The target is a DUF5318 family protein from an unclassified Corynebacterium, possibly just one domain of it.

Target sequence: MSRSRVTVPLLPELLSDRARRALEIHHVGHDVGRARVLRQLRMGELRRRDICDAKPHLLHSADVLGDAVAGACPVCGRHRLRMIRWIHGVVLGEKSGTARNVREIRSVVDTFLDDADASADSQEMSIHTVEVCLGCKWNYLLAEDILRVQQ

Starting minibinder: MFEDFFERDRVHLSKEAEIKMAISFIMRSFLRDELDDEKDLEKLKKFKKFLEDLLEQNDNSEELKKFVKKALKKVEKLIEKLEKKLKQ

Modelled complex:
């Protein structure tokens, strides 16, 4: 392997031991849907304009904060794919948004756990893993991880 | 095809409001926790370039230019601090 790239680890591998013990992670992968969309494009059932629709804020976030992923864009063939993770949770407030690295993800999740310990409310957060092509604006939600505090 | 959580909760925004939102979200990531490595510096420099390119566009409102200039000053300070840290 001589290509320079960032490996995209599974979410549990990113978390602290504390978080892995305290959280239930519900993972939803979208590989089947991704393959279906790309097949529909190849068969002429979809047009590039129907799927290459990343909005400016997604493109800029991916360009600035994202990591290069190995391989060519499945739509345009250019090596302009980026991976980002979106962190969301009602209780997260200002900590919601695009993560720029693993340490940031751990920090947000650990803060989520601290806040859940101090609150009576049901606590849930999610992390979306998204690929974006800076060349053609292809974008796809690769996975969702929903994190809930175990009882 | 991806519709982020932010898009689920917002109404239609003008083009310039979308740009300001993008800048705010990116800045939030850099301010959320400590900056400490060369990859953070590389990403800050990409952000600086993005902001500079916006200022070179001729059709931006004075409000947007002012917002972008404020963000650029913050980014330059972050780069300066991080470059000092990395010299150690």
């Amino acid at each position: 392997m001589s290509r320079s790239r960032v490996t995209v680890p599974l979410l549990p591998e990113l978390l602290s031991d504390r978080a892995r013990r305290a959280l239930e992670i519900h993972h939803v992968g979208h590989d089947v849907g991704r393959a279906r969309v790309l097949r529909q494009l190849r068969m002429g059932e979809l047009r590039r304009r129907d799927i290459c629709d990343a909005k400016p804020h997604l493109l800029h976030s991916a360009d600035v904060l994202g990591d290069a992923v190995a391989g060519a864009c499945p739509v345009c063939g250019r090596h302009r794919l980026r991976m980002i993770r979106w962190i969301h949770g009602v209780v997260l407030g200002e900590k919601s948004g695009t993560a720029r690295n693993v340490r940031e993800i751990r920090s947000v999740v650990d803060t989520f756990l601290d806040d859940a310990d101090a609150s009576a409310d049901s606590q849930e957060m999610s992390i979306h893993t998204v690929e974006v092509c800076l060349g053609c604006k292809w974008n796809y939600l690769l996975a969702e991880d929903i994190l809930r505090v175990q009882q | 095809m991806f519709e982020d959580f932010f898009e689920r909760d917002r109404v239609h925004l003008s083009k310039e409001a979308e740009i300001k939102m993008a800048i705010s979200f990116i800045m939030r990531s850099f301010l959320r926790d400590e900056l400490d490595d060369e990859k953070d510096l590389e990403k800050l420099k990409k952000f600086k370039k993005f902001l500079e390119d916006l200022l070179e566009q001729n059709d931006n409102s004075e409000e947007l230019k002012k917002f972008v200039k404020k963000a650029l000053k913050k980014v330059e300070k972050l780069i300066e601090k991080l470059e000092k840290k990395l010299k150690q």

All the structures and binding effects described here come from computation, and none has been measured.

What does p.Met21Leu do in the binder's first helix? Met21 has no steady contact with the target. The mutant scores about level with the starting design, which remains the reference. Leu21 only grazes the target's His57, so exchanging one hydrophobic side chain for another probably alters little here.

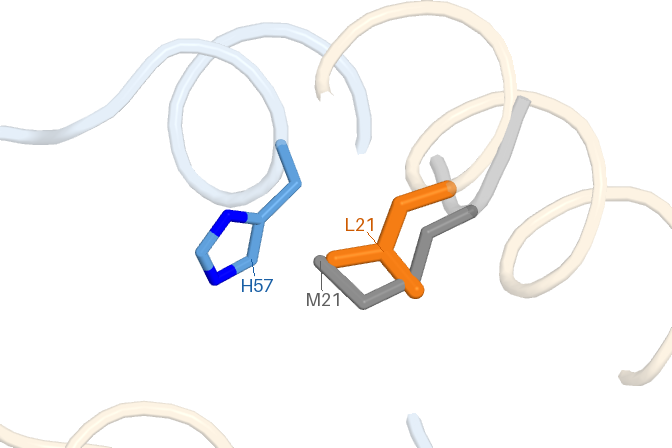
Close-up of p.Met21Leu near target His57, with the old side chain in gray, the new one in orange and the target's residues in blue. The close-ups each come from a single predicted structure, whose polar contacts are dashed; the discussion ignores those that don't recur across predictions.

How does p.Phe50Leu fare in the second helix, where the binder's Phe50 rests against the target's His60? This mutant is a better predicted binder and becomes the reference. Leu50 packs on the same histidine. The smaller, more flexible side chain may fit more comfortably, though the contacts alone do not explain the gain.

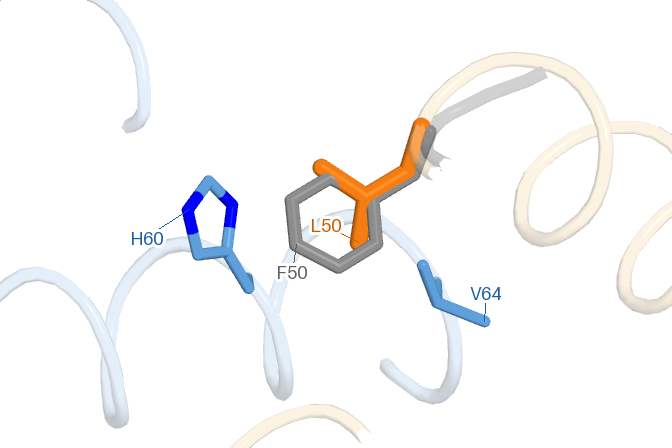
The p.Phe50Leu mutation with target His60 and Val64.

What happens when p.Ser24Ile and p.Asp36Glu are made together? Ser24, in the first helix, has no steady target contact, while Asp36, in the loop that follows, forms a salt bridge with the target's Arg103. The pair is predicted to boost binding, and both mutations enter the reference. Ile24 still has no lasting partner on the target, and Glu36 packs against Arg103. Glutamate's extra reach could suit that long side chain, or isoleucine could steady the helix, but neither mutation can take the credit alone.

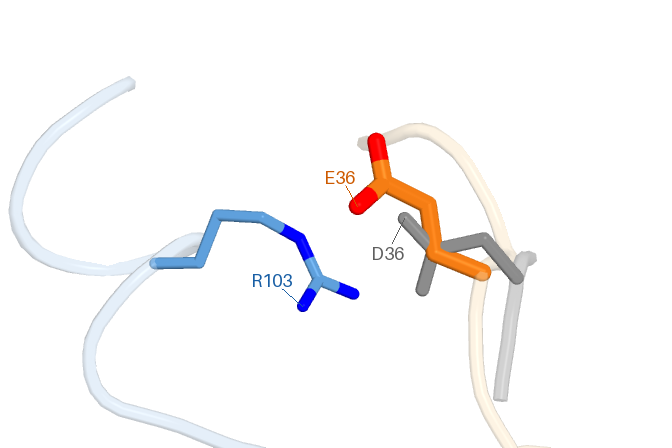
The p.Asp36Glu mutation beside target Arg103.

What is the effect of p.Asp33Leu in the same loop? In the reference, Asp33 makes a salt bridge with the target's Arg103 and lies against its Glu104. Predicted binding is essentially unchanged, and Asp33 stays. Leu33 packs on target Arg103, Glu104 and Ser107, and its backbone hydrogen-bonds to Arg100. The broader packing plausibly makes up for the missing charge pair.

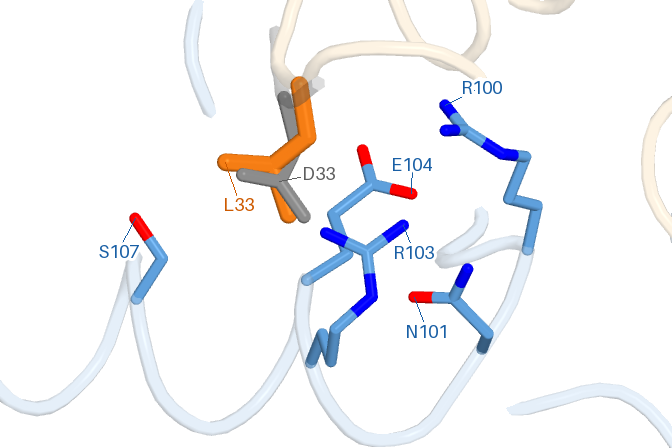
The p.Asp33Leu mutation among target Arg100, Arg103, Glu104 and Ser107.

How does the interface respond to p.Arg32His? Arg32, at the end of the first helix, hydrogen-bonds to the backbone of target Lys95 and Ser96, packs on Lys95 and Glu104, and forms a salt bridge with Glu104. The mutant is expected to be a much weaker binder and is set aside. His32 keeps only the packing on Lys95, and the binder's Glu34 loses a backbone hydrogen bond to target Arg100. Short and mostly uncharged, histidine seems unable to link the target's loop to its nearby helix as arginine does.

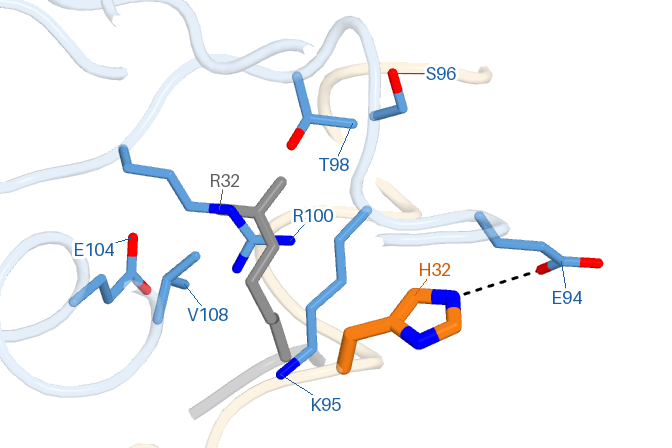
The p.Arg32His mutation with target Lys95, Ser96, Thr98 and Glu104.

What follows from p.Phe47Arg, where the second helix sets Phe47 against the target's Val64? The mutant is far inferior by the score, so Phe47 is retained. The prediction yields no reliable placement of the binder, leaving no new contacts to read. A likely cause is the cost of putting a charge against a hydrophobic surface, perhaps compounded by disturbed packing between the binder's own helices.

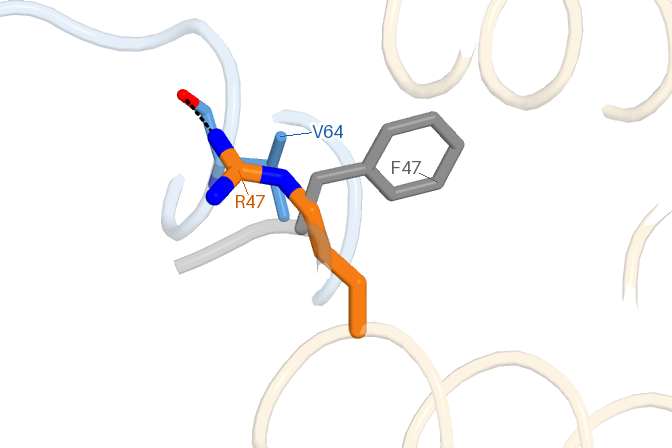
The p.Phe47Arg mutation and target Val64.

What do p.Phe6Trp and p.Lys46Leu do as a pair? Phe6, in the binder's N-terminal loop, touches target His57 and Trp86. Lys46, in the second helix, packs on target Val64 and sits near the like-charged Arg82. The score hardly moves, and neither mutation is kept. Trp6 contacts only Trp86, while Leu46 just brushes Asp63 and Val64. Relief from charge repulsion may be offset by thinner packing, or both mutations may simply matter little.

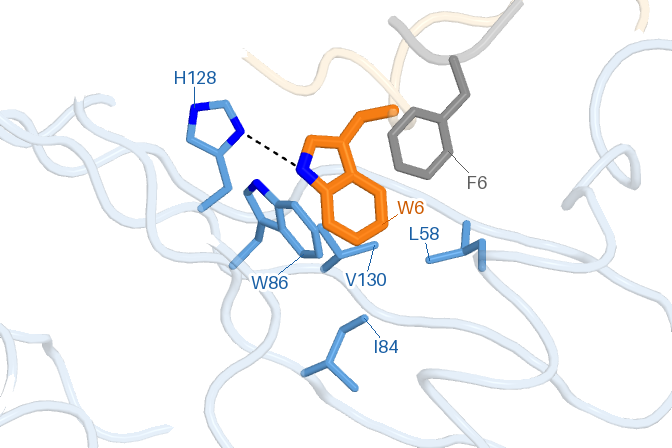
The p.Phe6Trp mutation near target Leu58, Trp86 and His128, with the old binder laid onto the new pose.

And what of p.Phe2Val combined with p.Glu34Tyr? The N-terminal Phe2 packs on target Leu58, Trp86, His128, Val130 and Leu141, and Glu34 uses its loop backbone to hydrogen-bond to target Arg100 and Arg103. This mutant is on a par with the reference by the score and is not adopted. Val2 gives up Trp86 and His128 but picks up Tyr140 and Asn139, the latter with a backbone hydrogen bond. Tyr34 preserves the backbone bonds and leans on Arg103. The tail appears adaptable, and bonds made through the backbone can survive a change of side chain.

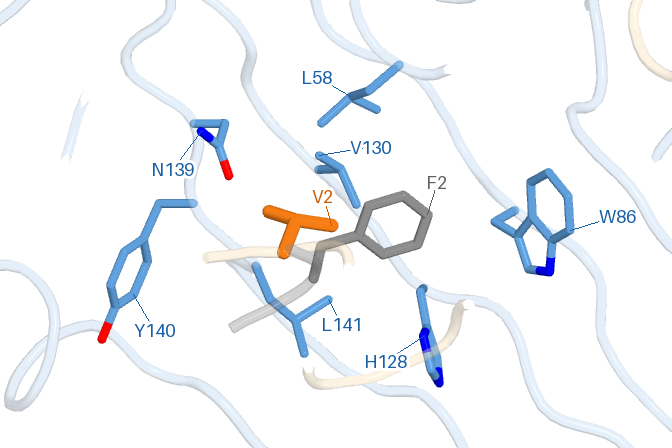
The p.Phe2Val mutation among target Leu58, Trp86, Val130, Asn139 and Leu141.

How does p.Asp33Pro compare, replacing the aspartate that pairs with target Arg103 and touches Glu104? It is predicted to diminish binding, and the reference stands. Pro33 offers only a backbone hydrogen bond to Arg100. Unlike leucine, it supplies no packing in exchange for the salt bridge, and its rigid ring may also constrain the loop.

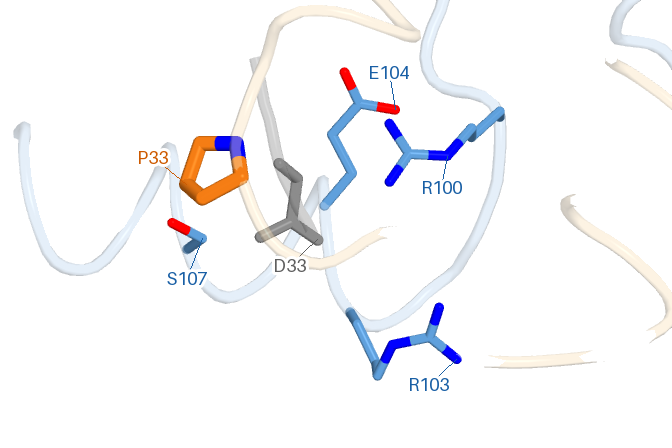
The p.Asp33Pro mutation with target Arg100, Arg103, Glu104 and Ser107.

What does p.Arg10Gln change in the N-terminal loop, where Arg10 makes only glancing contact with target His57? Predicted binding stays about the same, and the mutation is not carried forward. Gln10 has no steady contact with the target, which suggests that this position contributes little.

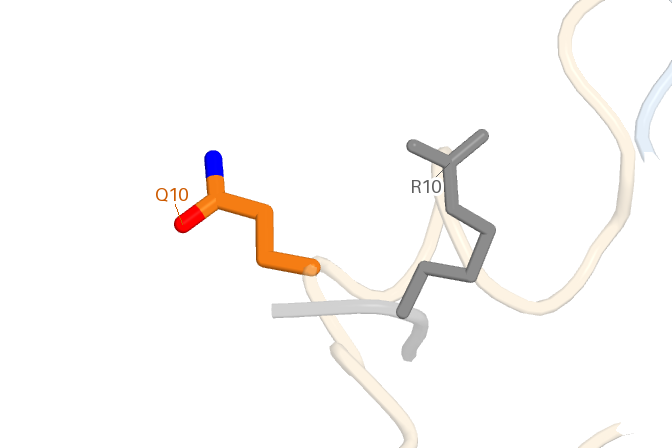
The p.Arg10Gln mutation, with the old binder laid onto the new pose and no target residue close enough to draw.

What comes of p.Ile26Leu? Ile26, in the first helix, nestles against His60, Ser61, Val64 and Leu65 of a target helix. The mutant is a poorer predicted binder, so isoleucine stays. Leu26 no longer touches Ser61, and the binder's nearby Ser29 loses its contacts with target Leu65 and Glu104. Leucine has the same size as isoleucine but branches farther from the backbone, so this site seems sensitive to shape as well as hydrophobicity.

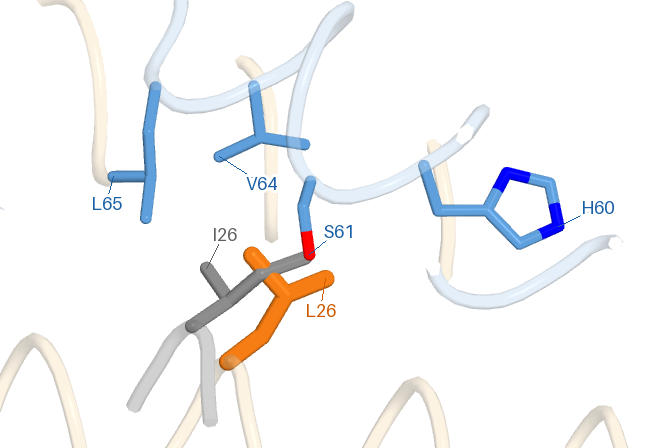
The p.Ile26Leu mutation against target His60, Ser61, Val64 and Leu65.

How do p.Ser29Gly and p.Glu36Phe perform together? Ser29, in the first helix, packs on target Leu65 and hydrogen-bonds to Glu104 and, through its own backbone, to Arg100. Glu36 rests on target Arg103. The pair is predicted to diminish binding sharply and is discarded. Gly29 retains only the backbone bond, Phe36 scarcely reaches Arg103, and the binder's Asp40 loses its salt bridge to that arginine. Glycine removes the hydroxyl group and may loosen the helix, but the two mutations' shares of the damage cannot be separated.

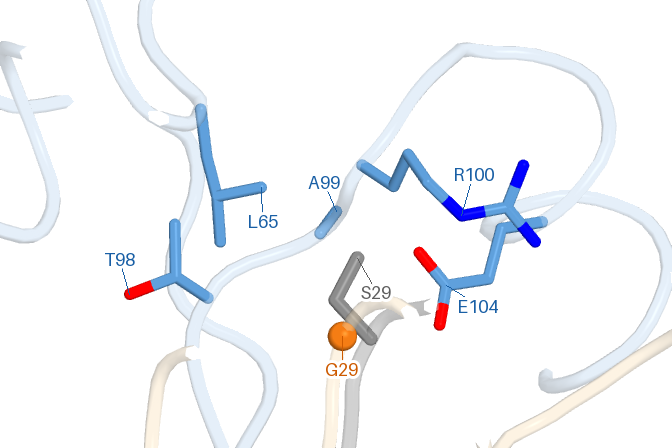
The p.Ser29Gly mutation with target Leu65, Thr98, Arg100 and Glu104.

What does p.Asp33Lys do to a loop position that packs on target Glu104 and forms a salt bridge with Arg103? The mutant is a far poorer predicted binder and is dropped. Lys33 packs on and hydrogen-bonds to Ser107 and makes a backbone bond to Arg100, but the salt bridge is gone, as is the bond from the binder's Glu34 to Arg103. Since neutral leucine is tolerated here, the likely problem is bringing a positive charge close to the target's arginines.

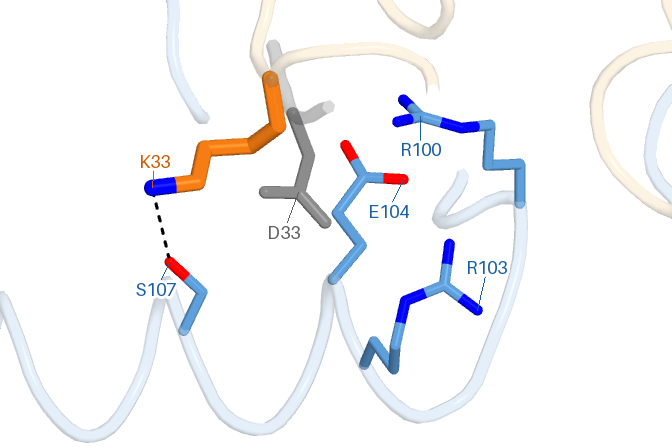
The p.Asp33Lys mutation among target Arg100, Arg103, Glu104 and Ser107.

What is the result of p.Phe25Asp, which replaces a first-helix ring that packs on the target's Trp86? The mutant is expected to be a stronger binder and takes over as the reference. Asp25 hydrogen-bonds to target His57, Ser61 and Thr98, including the backbone of Thr98, and packs on His57, Trp86 and Thr98. This spot is evidently rich in polar groups, and a compact carboxylate can probably satisfy partners that a phenyl ring cannot.

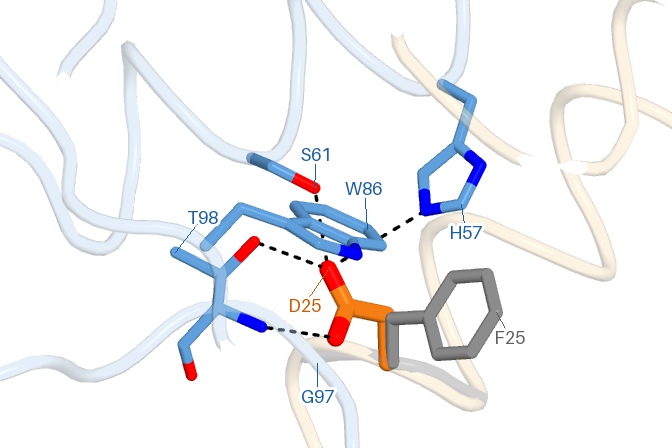
The p.Phe25Asp mutation with target His57, Ser61, Trp86 and Thr98.

Where does p.Glu18Asn lead? Glu18, early in the first helix, packs on target Lys55 and Pro56 and hydrogen-bonds to the backbone of His57. By the score the mutant is markedly inferior, and Glu18 is kept. Asn18 still makes the hydrogen bond and packs on Pro56 and His57, but it loses Lys55 and the binder shifts position. The binder's Asp25 also stops packing on target His57 and Thr98. Glutamate's length, and perhaps its charge near Lys55, may hold the helix in register.

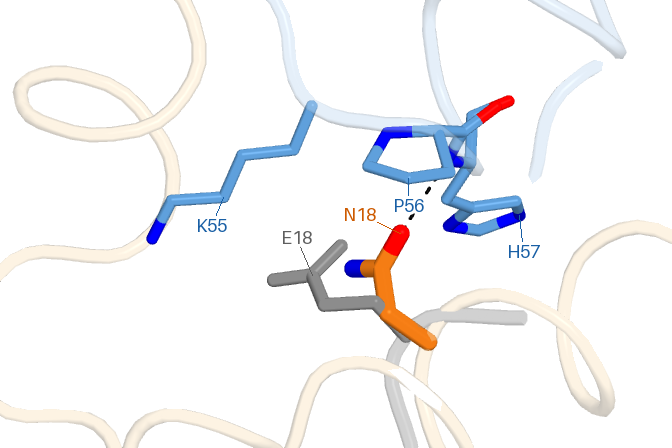
The p.Glu18Asn mutation beside target Lys55, Pro56 and His57.

What difference does p.Glu36Leu make? In the present reference, Glu36 both packs on target Arg103 and forms a salt bridge with it. The score shows no real difference, and the reference is unchanged. Leu36 touches Arg103 only lightly, and the binder's Asp33 loses its own bridge to that residue, while Phe2 gains contacts with target Leu58 and Asn139. An acid at position 36 thus looks dispensable, which hints, without proving it, that Gly29 was the costlier half of the earlier pair.

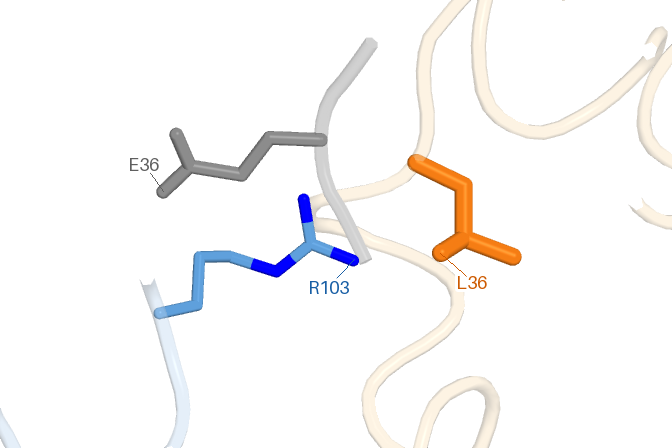
The p.Glu36Leu mutation next to target Arg103.

What happens with p.Glu18Met alongside p.Asp40Ala? Glu18 contacts target Lys55, Pro56 and the His57 backbone, while Asp40, in the second helix, forms salt bridges with target Arg100 and Arg103. The mutant is expected to be a far weaker binder, and neither mutation survives. No dependable bound arrangement emerges. Removing carboxylates at separate ends of the helical interface plausibly leaves it poorly anchored, although the importance of Asp40 alone is untested.

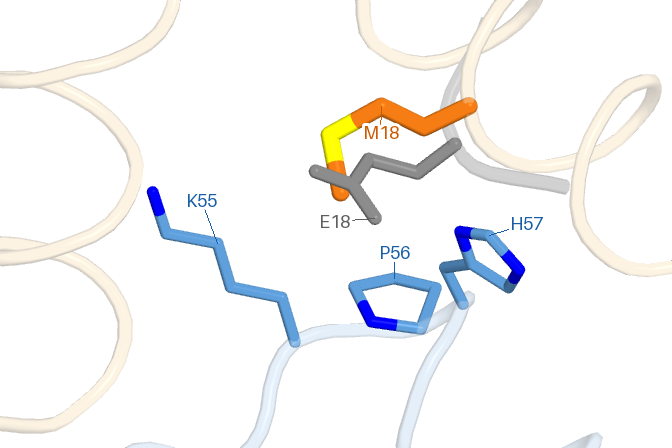
The p.Glu18Met mutation near target Lys55, Pro56 and His57, with the mutant laid onto the earlier design's pose.

How does p.Arg32Glu turn out? Arg32 now hydrogen-bonds to the backbone of target Ser96 and Thr98, and both packs on and pairs with Glu104. The mutant is inferior by the score, so arginine remains. Glu32 abandons those contacts for a salt bridge with Arg100, and the binder's Asp33 ends up near the like-charged target Glu104. The new bridge may explain why the penalty is milder than with histidine, but neither replacement reproduces arginine's hold on the target's loop and Glu104.

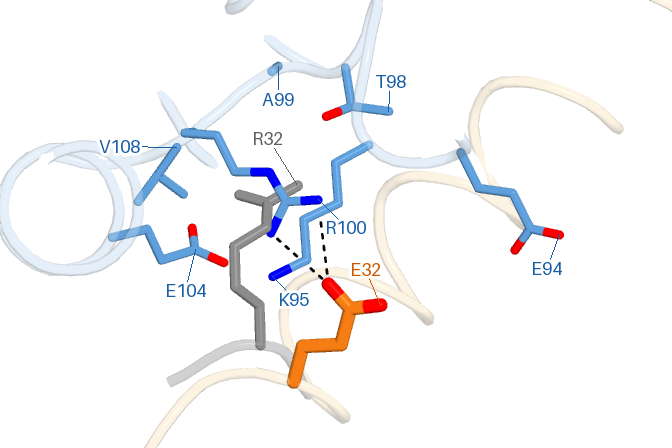
The p.Arg32Glu mutation with target Lys95, Thr98, Arg100 and Glu104.

The best design overall carries p.Ser24Ile, p.Phe25Asp, p.Asp36Glu and p.Phe50Leu. It is far superior to the start by the score, and its interface is predicted with confidence.

Final sequence: MFEDFFERDRVHLSKEAEIKMAIIDIMRSFLRDELEDEKDLEKLKKFKKLLEDLLEQNDNSEELKKFVKKALKKVEKLIEKLEKKLKQ

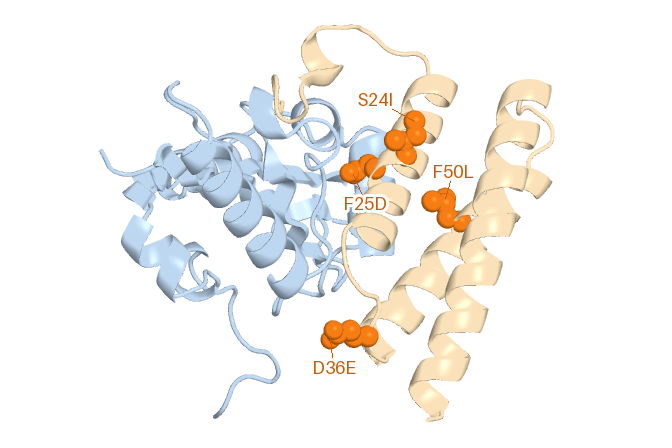
The whole final complex, with the target in pale blue, the binder in pale orange and the side chains that differ from the start as orange spheres.

For this target, the predictions favor a well-fitted hydrophobic center with polar anchors around it. The binder's Ile26, Phe30, Phe47 and Leu50 cover the target helix bearing His60, Val64 and Leu65. Isoleucine is preferred to leucine at 26, leucine to phenylalanine at 50, and arginine is to be avoided at 47. Beside this patch, position 25 does better with aspartate, which hydrogen-bonds to target His57, Ser61 and Thr98, than with an aromatic ring.

Among the anchors, the predictions favor the binder's long, acidic Glu18 against target Lys55 to His57, and its Arg32 reaching both the target's loop backbone and Glu104. The binder's Ser29 and Asp40 look worth keeping too, though each was changed only as part of a pair. Facing target Arg100 and Arg103, binder positions 33 and 36 accept an acid or leucine, while proline and especially lysine are disfavored at 33. Binder positions 10 and 21 and the N-terminal aromatics appear more forgiving, at least for the replacements tried.